Substitutions in an antibody Fv directed at a DUF2789 protein

The target is a DUF2789 family protein from Paraperlucidibaca, or possibly one domain of it. Its binding site is largely helical, combining exposed hydrophobic side chains with small polar and acidic ones. All structures and changes in binding described here are computed, and none has been checked by experiment.

Target sequence: MNQAHHRMTELFQQLGLPSEDAEIHEFLSKHRPLPAGKTLAEAEFWTASQASFIREALMLDSDWTGIVDQLNEALRASQ

Starting Fv: VH: QVQLQQSDAELVKPGASVKISCKASGYTLKNAFMHWVKQKPEQGLEWIGYISTYFGTAKYNEKFKGKATLTADKSSSTAYMQLNSLTSEDSAVYFCKMPAPNYWGQGTTLTVSS VL: DIVMTQSQKFMSTSLGNRVSVTCKASQNVRSNLAWFQQKPGQSPKTLIYSASSRHSGVPDRFTGSGSGTDFTLTINNVQSEDLAEYFCQQDTSFPLTFGGGTKLEIK

Co-folded model of the target and the binder:
């Protein structure tokens, strides 16, 4: 499968979030850990449109899947 | 910086259709969610819907289904909203807005008059 | 649809005062609440997102508070450039909905 490569900065820009490295780290620190049993799209800190983007990105097997999976892993630092 | 430039004001007759454009330019934000918002004098703001410019999928406020059609052209970084079967109730300023929460277009005034 | 109510349609104050703009949701919107400022003749500008997070470039005299159904935008040390209309918006569920707005006048 061809893999398009998006950076975490680009994902945060697409989600409309502050996207500098420090701001991304702050986001991860604030929301870690994502509860077990919830998908990334089900997290309560997303707006409705953010959740929709994440759900579509994964469901449509898009260029965003890889970086969205990385975000999911980063938010689950301790399982 | 990201700028959202909307097409010029429109004066049209009832029953017509119009297509409002919103062109994005800037350093890093492109092909994102594009939201559309209606503002009537003294009635505030109503959310029309958004289009995911990457996926080409749109979601609508039920109130605007059939009235508004959202499309996007990724190659020109331009989103479009078509409004059909215009009545005086459609006279408003329409804004495009990039997702959360930074950038609004300058607005496009639509006047529907007989 | 979630109804967002701003009961104060107009507010008048003097330079340097503190004012509070309130917004009430008809159901729990958690903290997915934004505040916008719209100056006369301009498009809206985001002040606060996620109920209390200040958008980049927004003076720290603007603070947001609340969660669930009751939210407040507080403007400390009101300046002349704060003459505007202020709107809240929930983004917890579709359709996204706005409050009716509060016009702030400065004497």
């Amino acid at each position: 499968m061809n893999q398009a490569h998006h950076r975490m900065t680009e994902l945060f820009q697409q989600l409309g979030l502050p996207s500098e490295d420090a701001e991304i780290h702050e986001f991860l620190s604030k929301h870690r850990p994502l509860p077990a049993g919830k998908t990334l799209a089900e997290a309560e800190f997303w707006t409705a449109s953010q959740a929709s983007f994440i759900r579509e990105a994964l469901m449509l097997d898009s260029d965003w899947t890889g970086i969205v999976d990385q975000l999911n892993e980063a938010l689950r630092a301790s399982q | 910086q990201v700028q959202l430039q909307q097409s010029d004001a429109e004066l049209v007759k009832p029953g017509a259709s119009v297509k409002i454009s919103c062109k994005a330019s800037g350093y890093t934000l492109k092909n994102a969610f594009m939201h559309w918002v209606k503002q009537k004098p003294e009635q505030g703001l109503e959310w029309i819907g958004y289009i995911s410019t990457y996926f080409g999928t749109a979601k609508y406020n039920e109130k605007f289904k059939g009235k508004a059609t959202l499309t996007a052209d990724k190659s020109s970084s331009t989103a479009y909203m078509q409004l059909n079967s215009l009545t005086s109730e459609d006279s408003a300023v329409y804004f495009c807005k990039m997702p959360a929460p930074n950038y609004w277009g300058q607005g496009t005034t639509l006047t529907v008059s007989s | 649809d979630i109804v967002m109510t701003q009961s104060q349609k107009f507010m008048s104050t003097s330079l340097g005062n503190r004012v509070s703009v309130t917004c009430k949701a008809s159901q729990n919107v958690r903290s997915n609440l934004a505040w916008f400022q719209q100056k006369p003749g301009q498009s809206p500008k985001t002040l606060i997102y996620s109920a209390s997070s200040r958008h980049s470039g927004v003076p720290d005299r603007f603070t947001g508070s609340g969660s669930g159904t009751d939210f407040t935008l507080t403007i400390n040390n009101v300046q002349s450039e704060d003459l505007a209309e202020y709107f809240c918006q929930q983004d917890t569920s579709f359709p996204l909905t706005f409050g009716g707005g509060t016009k702030l006048e400065i004497k």

Numbering is sequential along each chain, and binder residues are marked VH or VL. Initially, VH Phe33, Tyr54 and Phe55 cover a target patch containing Phe53, Leu60 and Trp64, while VL meets the target between Glu44 and Ala48. Each step modifies the current lead, the best design so far.

The first step puts aspartate in place of VH Thr28, which has no stable target contact. This binder is predicted to bind about as strongly as the starting design. Aspartate also finds no partner, which probably explains the indifference, and threonine stays.

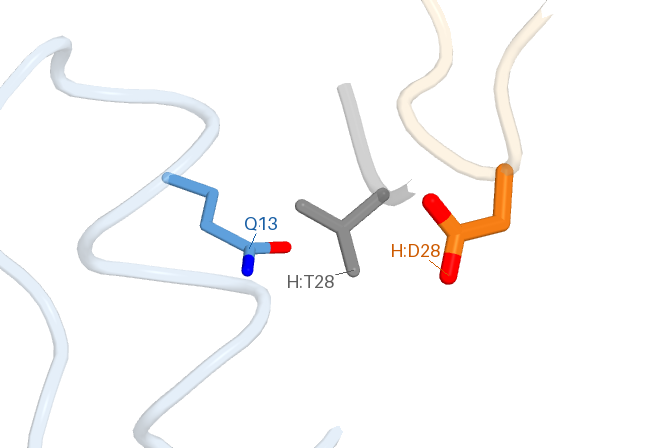
Aspartate in place of VH Thr28 near target Gln13, with the old side chain gray, the new one orange and the target blue. Only one of the repeated predictions is pictured each time, with dashes for its possible hydrogen bonds; the text follows the consensus of the predictions, so the two can differ.

The next step puts valine in place of VH Tyr54 and asparagine in place of VH Phe55. The tyrosine hydrogen-bonds to target Asp63 and rests against Trp64, while the phenylalanine covers target Phe53, Glu56, Ala57 and Leu60. Modelled association is strongly disfavored relative to the current lead. The variant cannot be placed reliably, plausibly because smaller side chains cannot cover the hydrophobic patch.

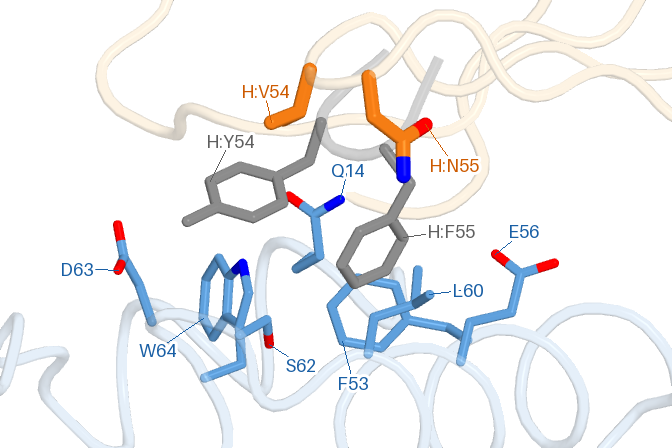
VH Val54 and Asn55, overlaid on the earlier pose, with target Phe53, Leu60, Asp63 and Trp64.

Tyrosine then replaces VH Leu29, arginine VH Ser52, and serine VL Phe94. The leucine makes no lasting contact, the original serine grazes target Glu56, and the phenylalanine lies against target Ala48. Predicted affinity falls sharply. Without a dependable model, crowding by arginine cannot be distinguished from other causes.

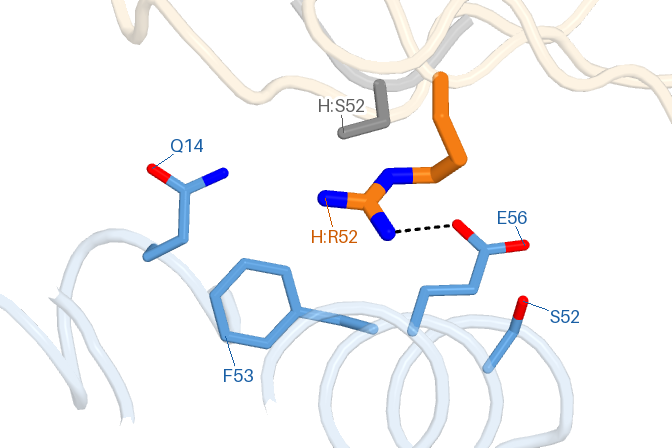
Arginine in place of VH Ser52, with target Ser52, Phe53 and Glu56.

Another step puts leucine in place of VH Phe33, tyrosine in place of VH Phe55 on the hydrophobic patch, and glycine in place of VL Asp91. VH Phe33 contacts target Ser49 and Phe53, while VL Asp91 touches target Thr47 and shares a backbone hydrogen bond with Ala48. This binder is expected to bind far more weakly than the current lead. Its placement is uncertain, and with several contact residues altered, none can be blamed alone.

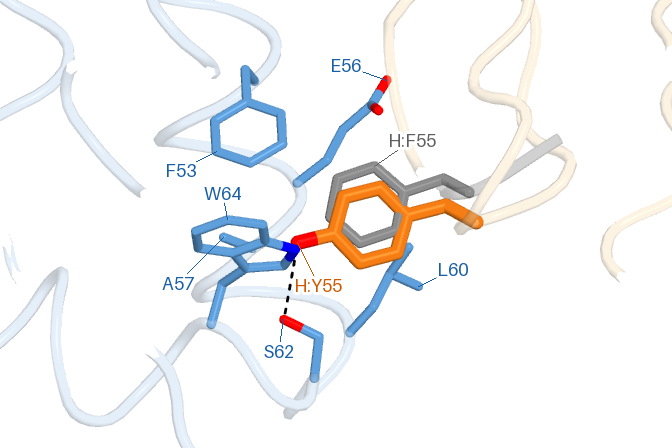
Tyrosine in place of VH Phe55, with target Phe53, Ala57, Leu60 and Trp64.

Tyrosine in place of VH Phe55, on the same patch, is next paired with glycine in place of the noncontacting VH Thr28. Computed association is strongly disfavored, and no trustworthy arrangement emerges. Burying a hydroxyl among nonpolar groups may be costly, although glycine could also loosen CDR-H1.

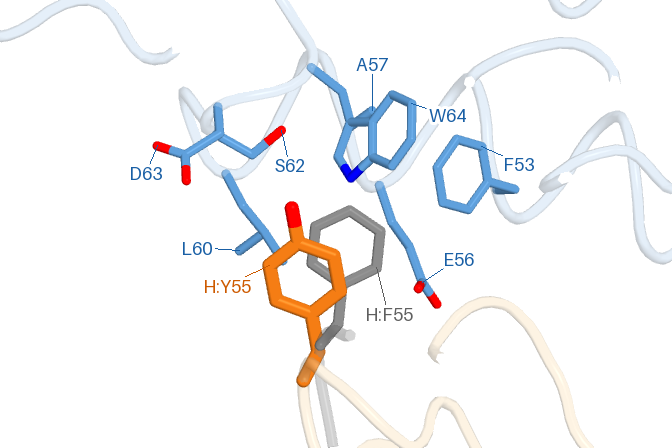
Tyrosine in place of VH Phe55, overlaid on the earlier pose, with target Phe53, Leu60, Ser62 and Trp64.

Leucines now replace VH Tyr50 and Ala100, and asparagine replaces VL Ser93. The alanine sits against target Gly16, while the tyrosine and serine brush target Ser52 and Ala48, respectively. Predicted affinity drops steeply. The new contacts cannot be assigned, but leucine may be too large where alanine approaches the target backbone.

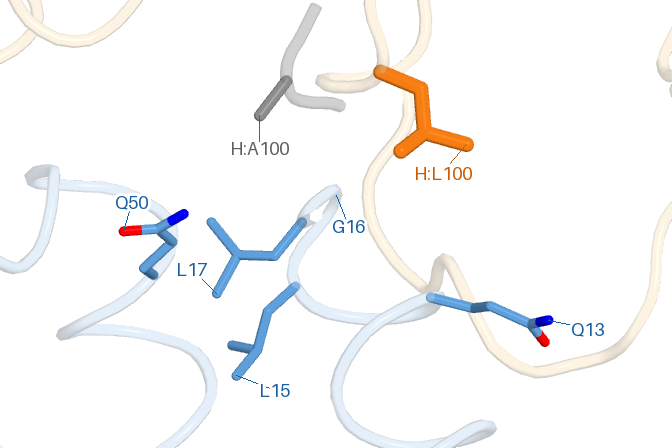
Leucine in place of VH Ala100, overlaid on the earlier pose, with target Leu15, Gly16 and Gln50.

Still on the starting design, threonine replaces VH Lys30 and arginine replaces VH Asn31, both old residues only skimming target Gln14. This binder is predicted to bind more strongly and becomes the current lead. Threonine remains marginal, whereas arginine forms a salt bridge with target Glu10 and a hydrogen bond with Gln13. Its reach and positive charge offer a likely explanation, though the substitutions are not tested separately.

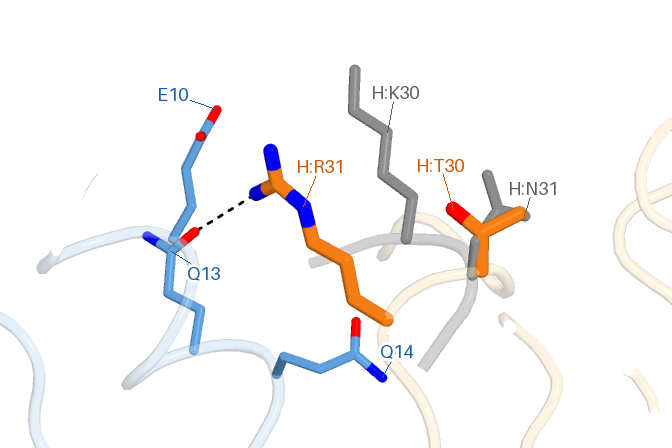
Threonine and arginine in place of VH Lys30 and Asn31, with target Glu10, Gln13 and Gln14.

The following step puts leucine in place of VH Thr30 and serines in place of VH Ala32 and VL Phe94. Both VH residues lightly touch target Gln14, and the phenylalanine now covers target Ala48 and Ser52. Modelled association is disfavored relative to the current lead. VH Ser32 settles against target Gln14, but the other new residues make no stable contact, and hydrogen bonds from VH Tyr50 to target Ser52 and VH Tyr54 to target Asp63 disappear. Removing the ring may unsettle the wider interface.

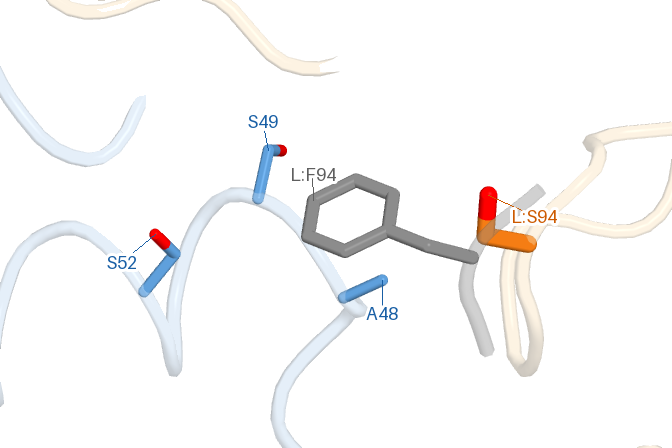
Serine in place of VL Phe94, with target Ala48, Ser49 and Ser52.

Tyrosine is then tried in place of VL Arg30, which lies along target Glu44 and hydrogen-bonds to its backbone. Predicted affinity goes up, and the substitution is carried forward. Tyrosine keeps the packing without the hydrogen bond. The contacts do not explain the gain, although a ring may cost less to immobilize than a flexible arginine.

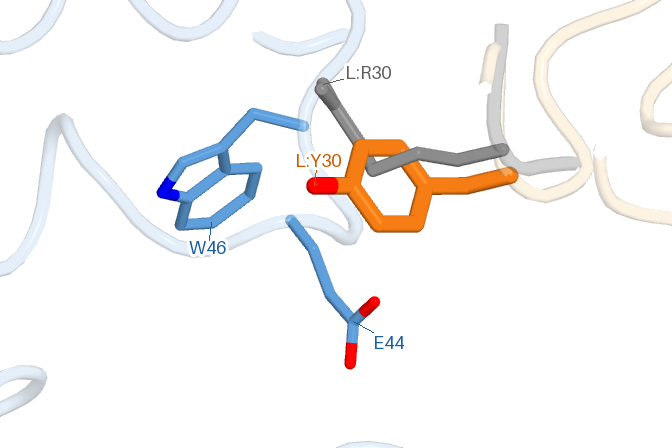
Tyrosine in place of VL Arg30, with target Glu44 and Trp46.

Next, tyrosine replaces VH Phe33, asparagine VH Tyr50, and aspartate VL Thr92. The phenylalanine contacts target Ser49, Gln50 and Phe53, the original tyrosine meets target Ser49 and hydrogen-bonds to Ser52, and the threonine grazes target Thr47 and Ala48. This binder is expected to bind more weakly than the current lead. Target Glu56 gains a hydrogen bond from VH Tyr33 and a salt bridge from VH Lys59, but packing diminishes at target Ser49, Gln50, Ser52 and Ser62. The polar gains apparently fail to compensate, and VL Asp92 also brings like charge near target Glu44.

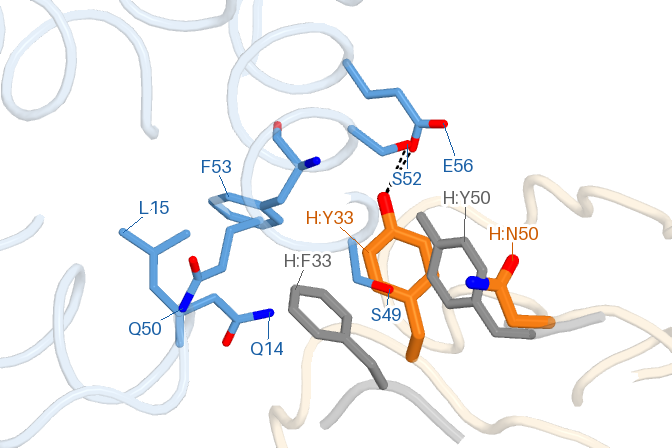
Tyrosine and asparagine in place of VH Phe33 and Tyr50, with target Ser49, Phe53 and Glu56.

A further step puts isoleucine, valine and tryptophan in place of VH Arg31, Ala32 and Tyr54. The arginine by now only brushes target Gln13 and Gln14, the alanine brushes Gln14, and the tyrosine contacts target Phe53 and Trp64 while hydrogen-bonding to Asp63. Computed association is disfavored. Isoleucine disengages, valine meets target Gln14, and tryptophan lies against target His6 and Trp64 without the Asp63 bond, whose loss may contribute.

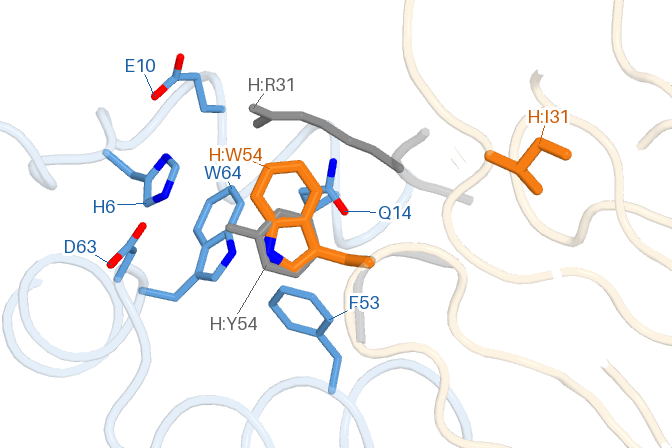
Isoleucine and tryptophan in place of VH Arg31 and Tyr54, with target His6, Glu10, Asp63 and Trp64.

Serine alone is put in place of VH Thr57, which hydrogen-bonds to target Glu56. Predicted affinity stays about the same. The bond persists, suggesting that the methyl group is dispensable, and the current lead is unchanged.

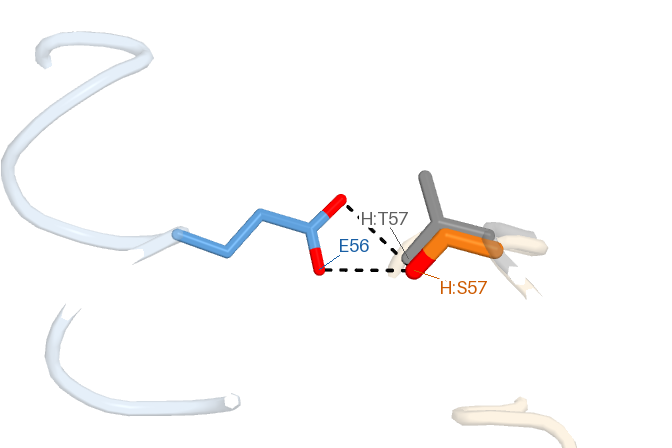
Serine in place of VH Thr57, with target Glu56.

Serine is likewise tried in place of VL Thr92, at the fringe of target Thr47 and Ala48. This binder is predicted to bind about as strongly as the current lead and is not retained. Its contacts extend to target Trp46 but remain glancing, probably too light to matter.

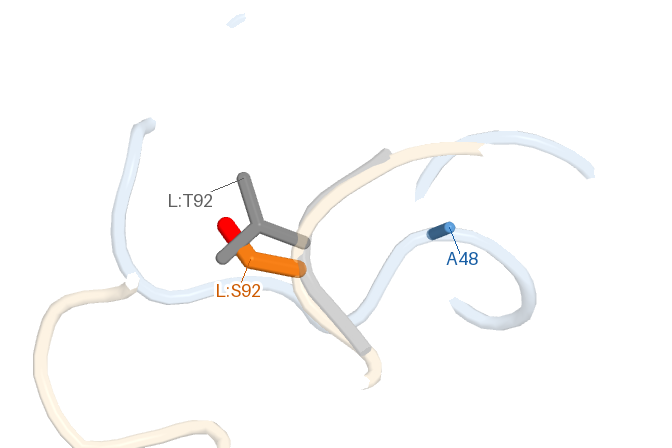
Serine in place of VL Thr92, with target Ala48.

Phenylalanine in place of VH Tyr50 is then combined with serine in place of VH Thr57 and threonine in place of VL Ser53. The old VH residues hydrogen-bond to target Ser52 and Glu56, respectively, while the VL serine has no consistent contact. Modelled association is favored, and all three substitutions join the current lead. VH Phe50 keeps the ring against target Ser49 but loses the hydrogen bond, VH Ser57 retains its own, and VL Thr53 stays clear. The tyrosine hydroxyl may not have repaid its removal from water, but its effect is not isolated.

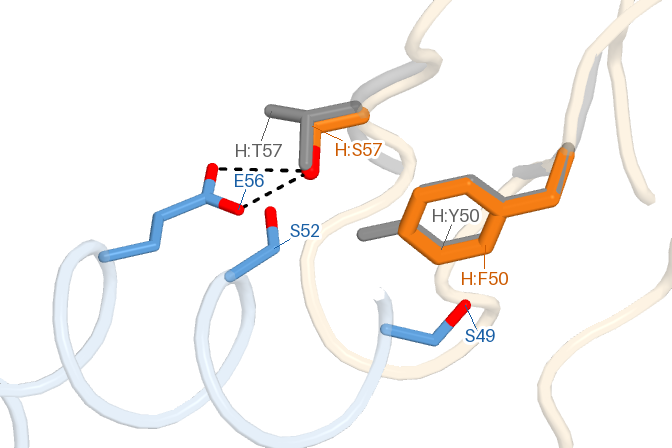
Phenylalanine and serine in place of VH Tyr50 and Thr57, with target Ser49, Ser52 and Glu56.

Serine is tested by itself in place of VH Ala32, which now has no stable target contact. Predicted affinity goes down. Serine grazes target Gln14, and VH Thr30 gains a backbone hydrogen bond to that residue, so the contacts do not account for the loss.

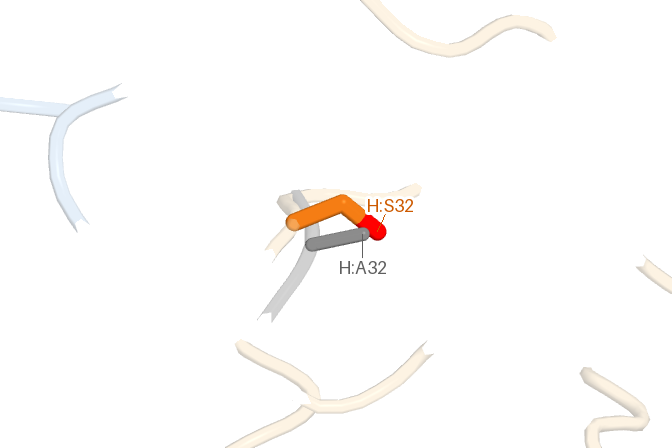
Serine in place of VH Ala32.

The best design overall carries VH Thr30, Arg31, Phe50 and Ser57 with VL Tyr30 and Thr53. It is predicted to bind far better than the start, with moderate confidence in its modelled interface.

Final Fv: VH: QVQLQQSDAELVKPGASVKISCKASGYTLTRAFMHWVKQKPEQGLEWIGFISTYFGSAKYNEKFKGKATLTADKSSSTAYMQLNSLTSEDSAVYFCKMPAPNYWGQGTTLTVSS VL: DIVMTQSQKFMSTSLGNRVSVTCKASQNVYSNLAWFQQKPGQSPKTLIYSASTRHSGVPDRFTGSGSGTDFTLTINNVQSEDLAEYFCQQDTSFPLTFGGGTKLEIK

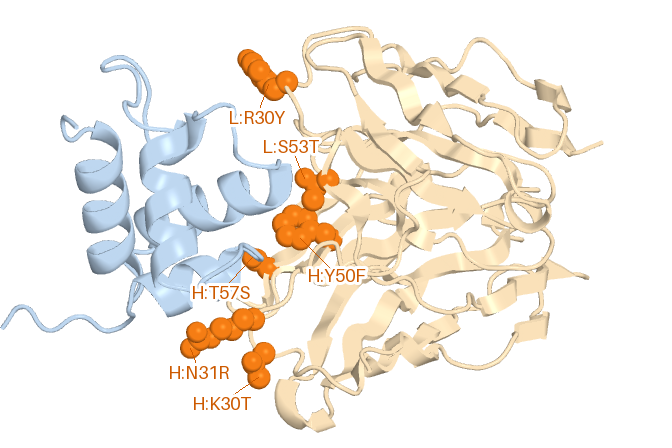
The final complex, with the target pale blue, the binder pale orange and side chains that differ from the start as orange spheres.

The predictions favor an aromatic core: VH Phe33 and Phe50 against target Ser49, VH Phe55 on the patch around target Phe53 and Leu60, VH Tyr54 reaching target His6 and Asp63, and VL Phe94 over target Ala48. Around it, the best design keeps hydrogen bonds from VH His35 to target Ser49, from a small hydroxyl residue at VH 57 to target Glu56, and from VL Asn32 and Asp91 to the target backbone.

At the edges, the predictions favor tyrosine at VL 30, alanine at VH 32, and VH Thr30 with Arg31, although the arginine ends with a backbone hydrogen bond to target Gln14 rather than its salt bridge. They argue against shrinking the core rings, adding hydroxyls to VH Phe33 or Phe55, and enlarging VH Tyr54 or Ala100, though these cautions rest on combined substitutions. Preserving close packing appears to serve this target better than adding hydrogen bonds.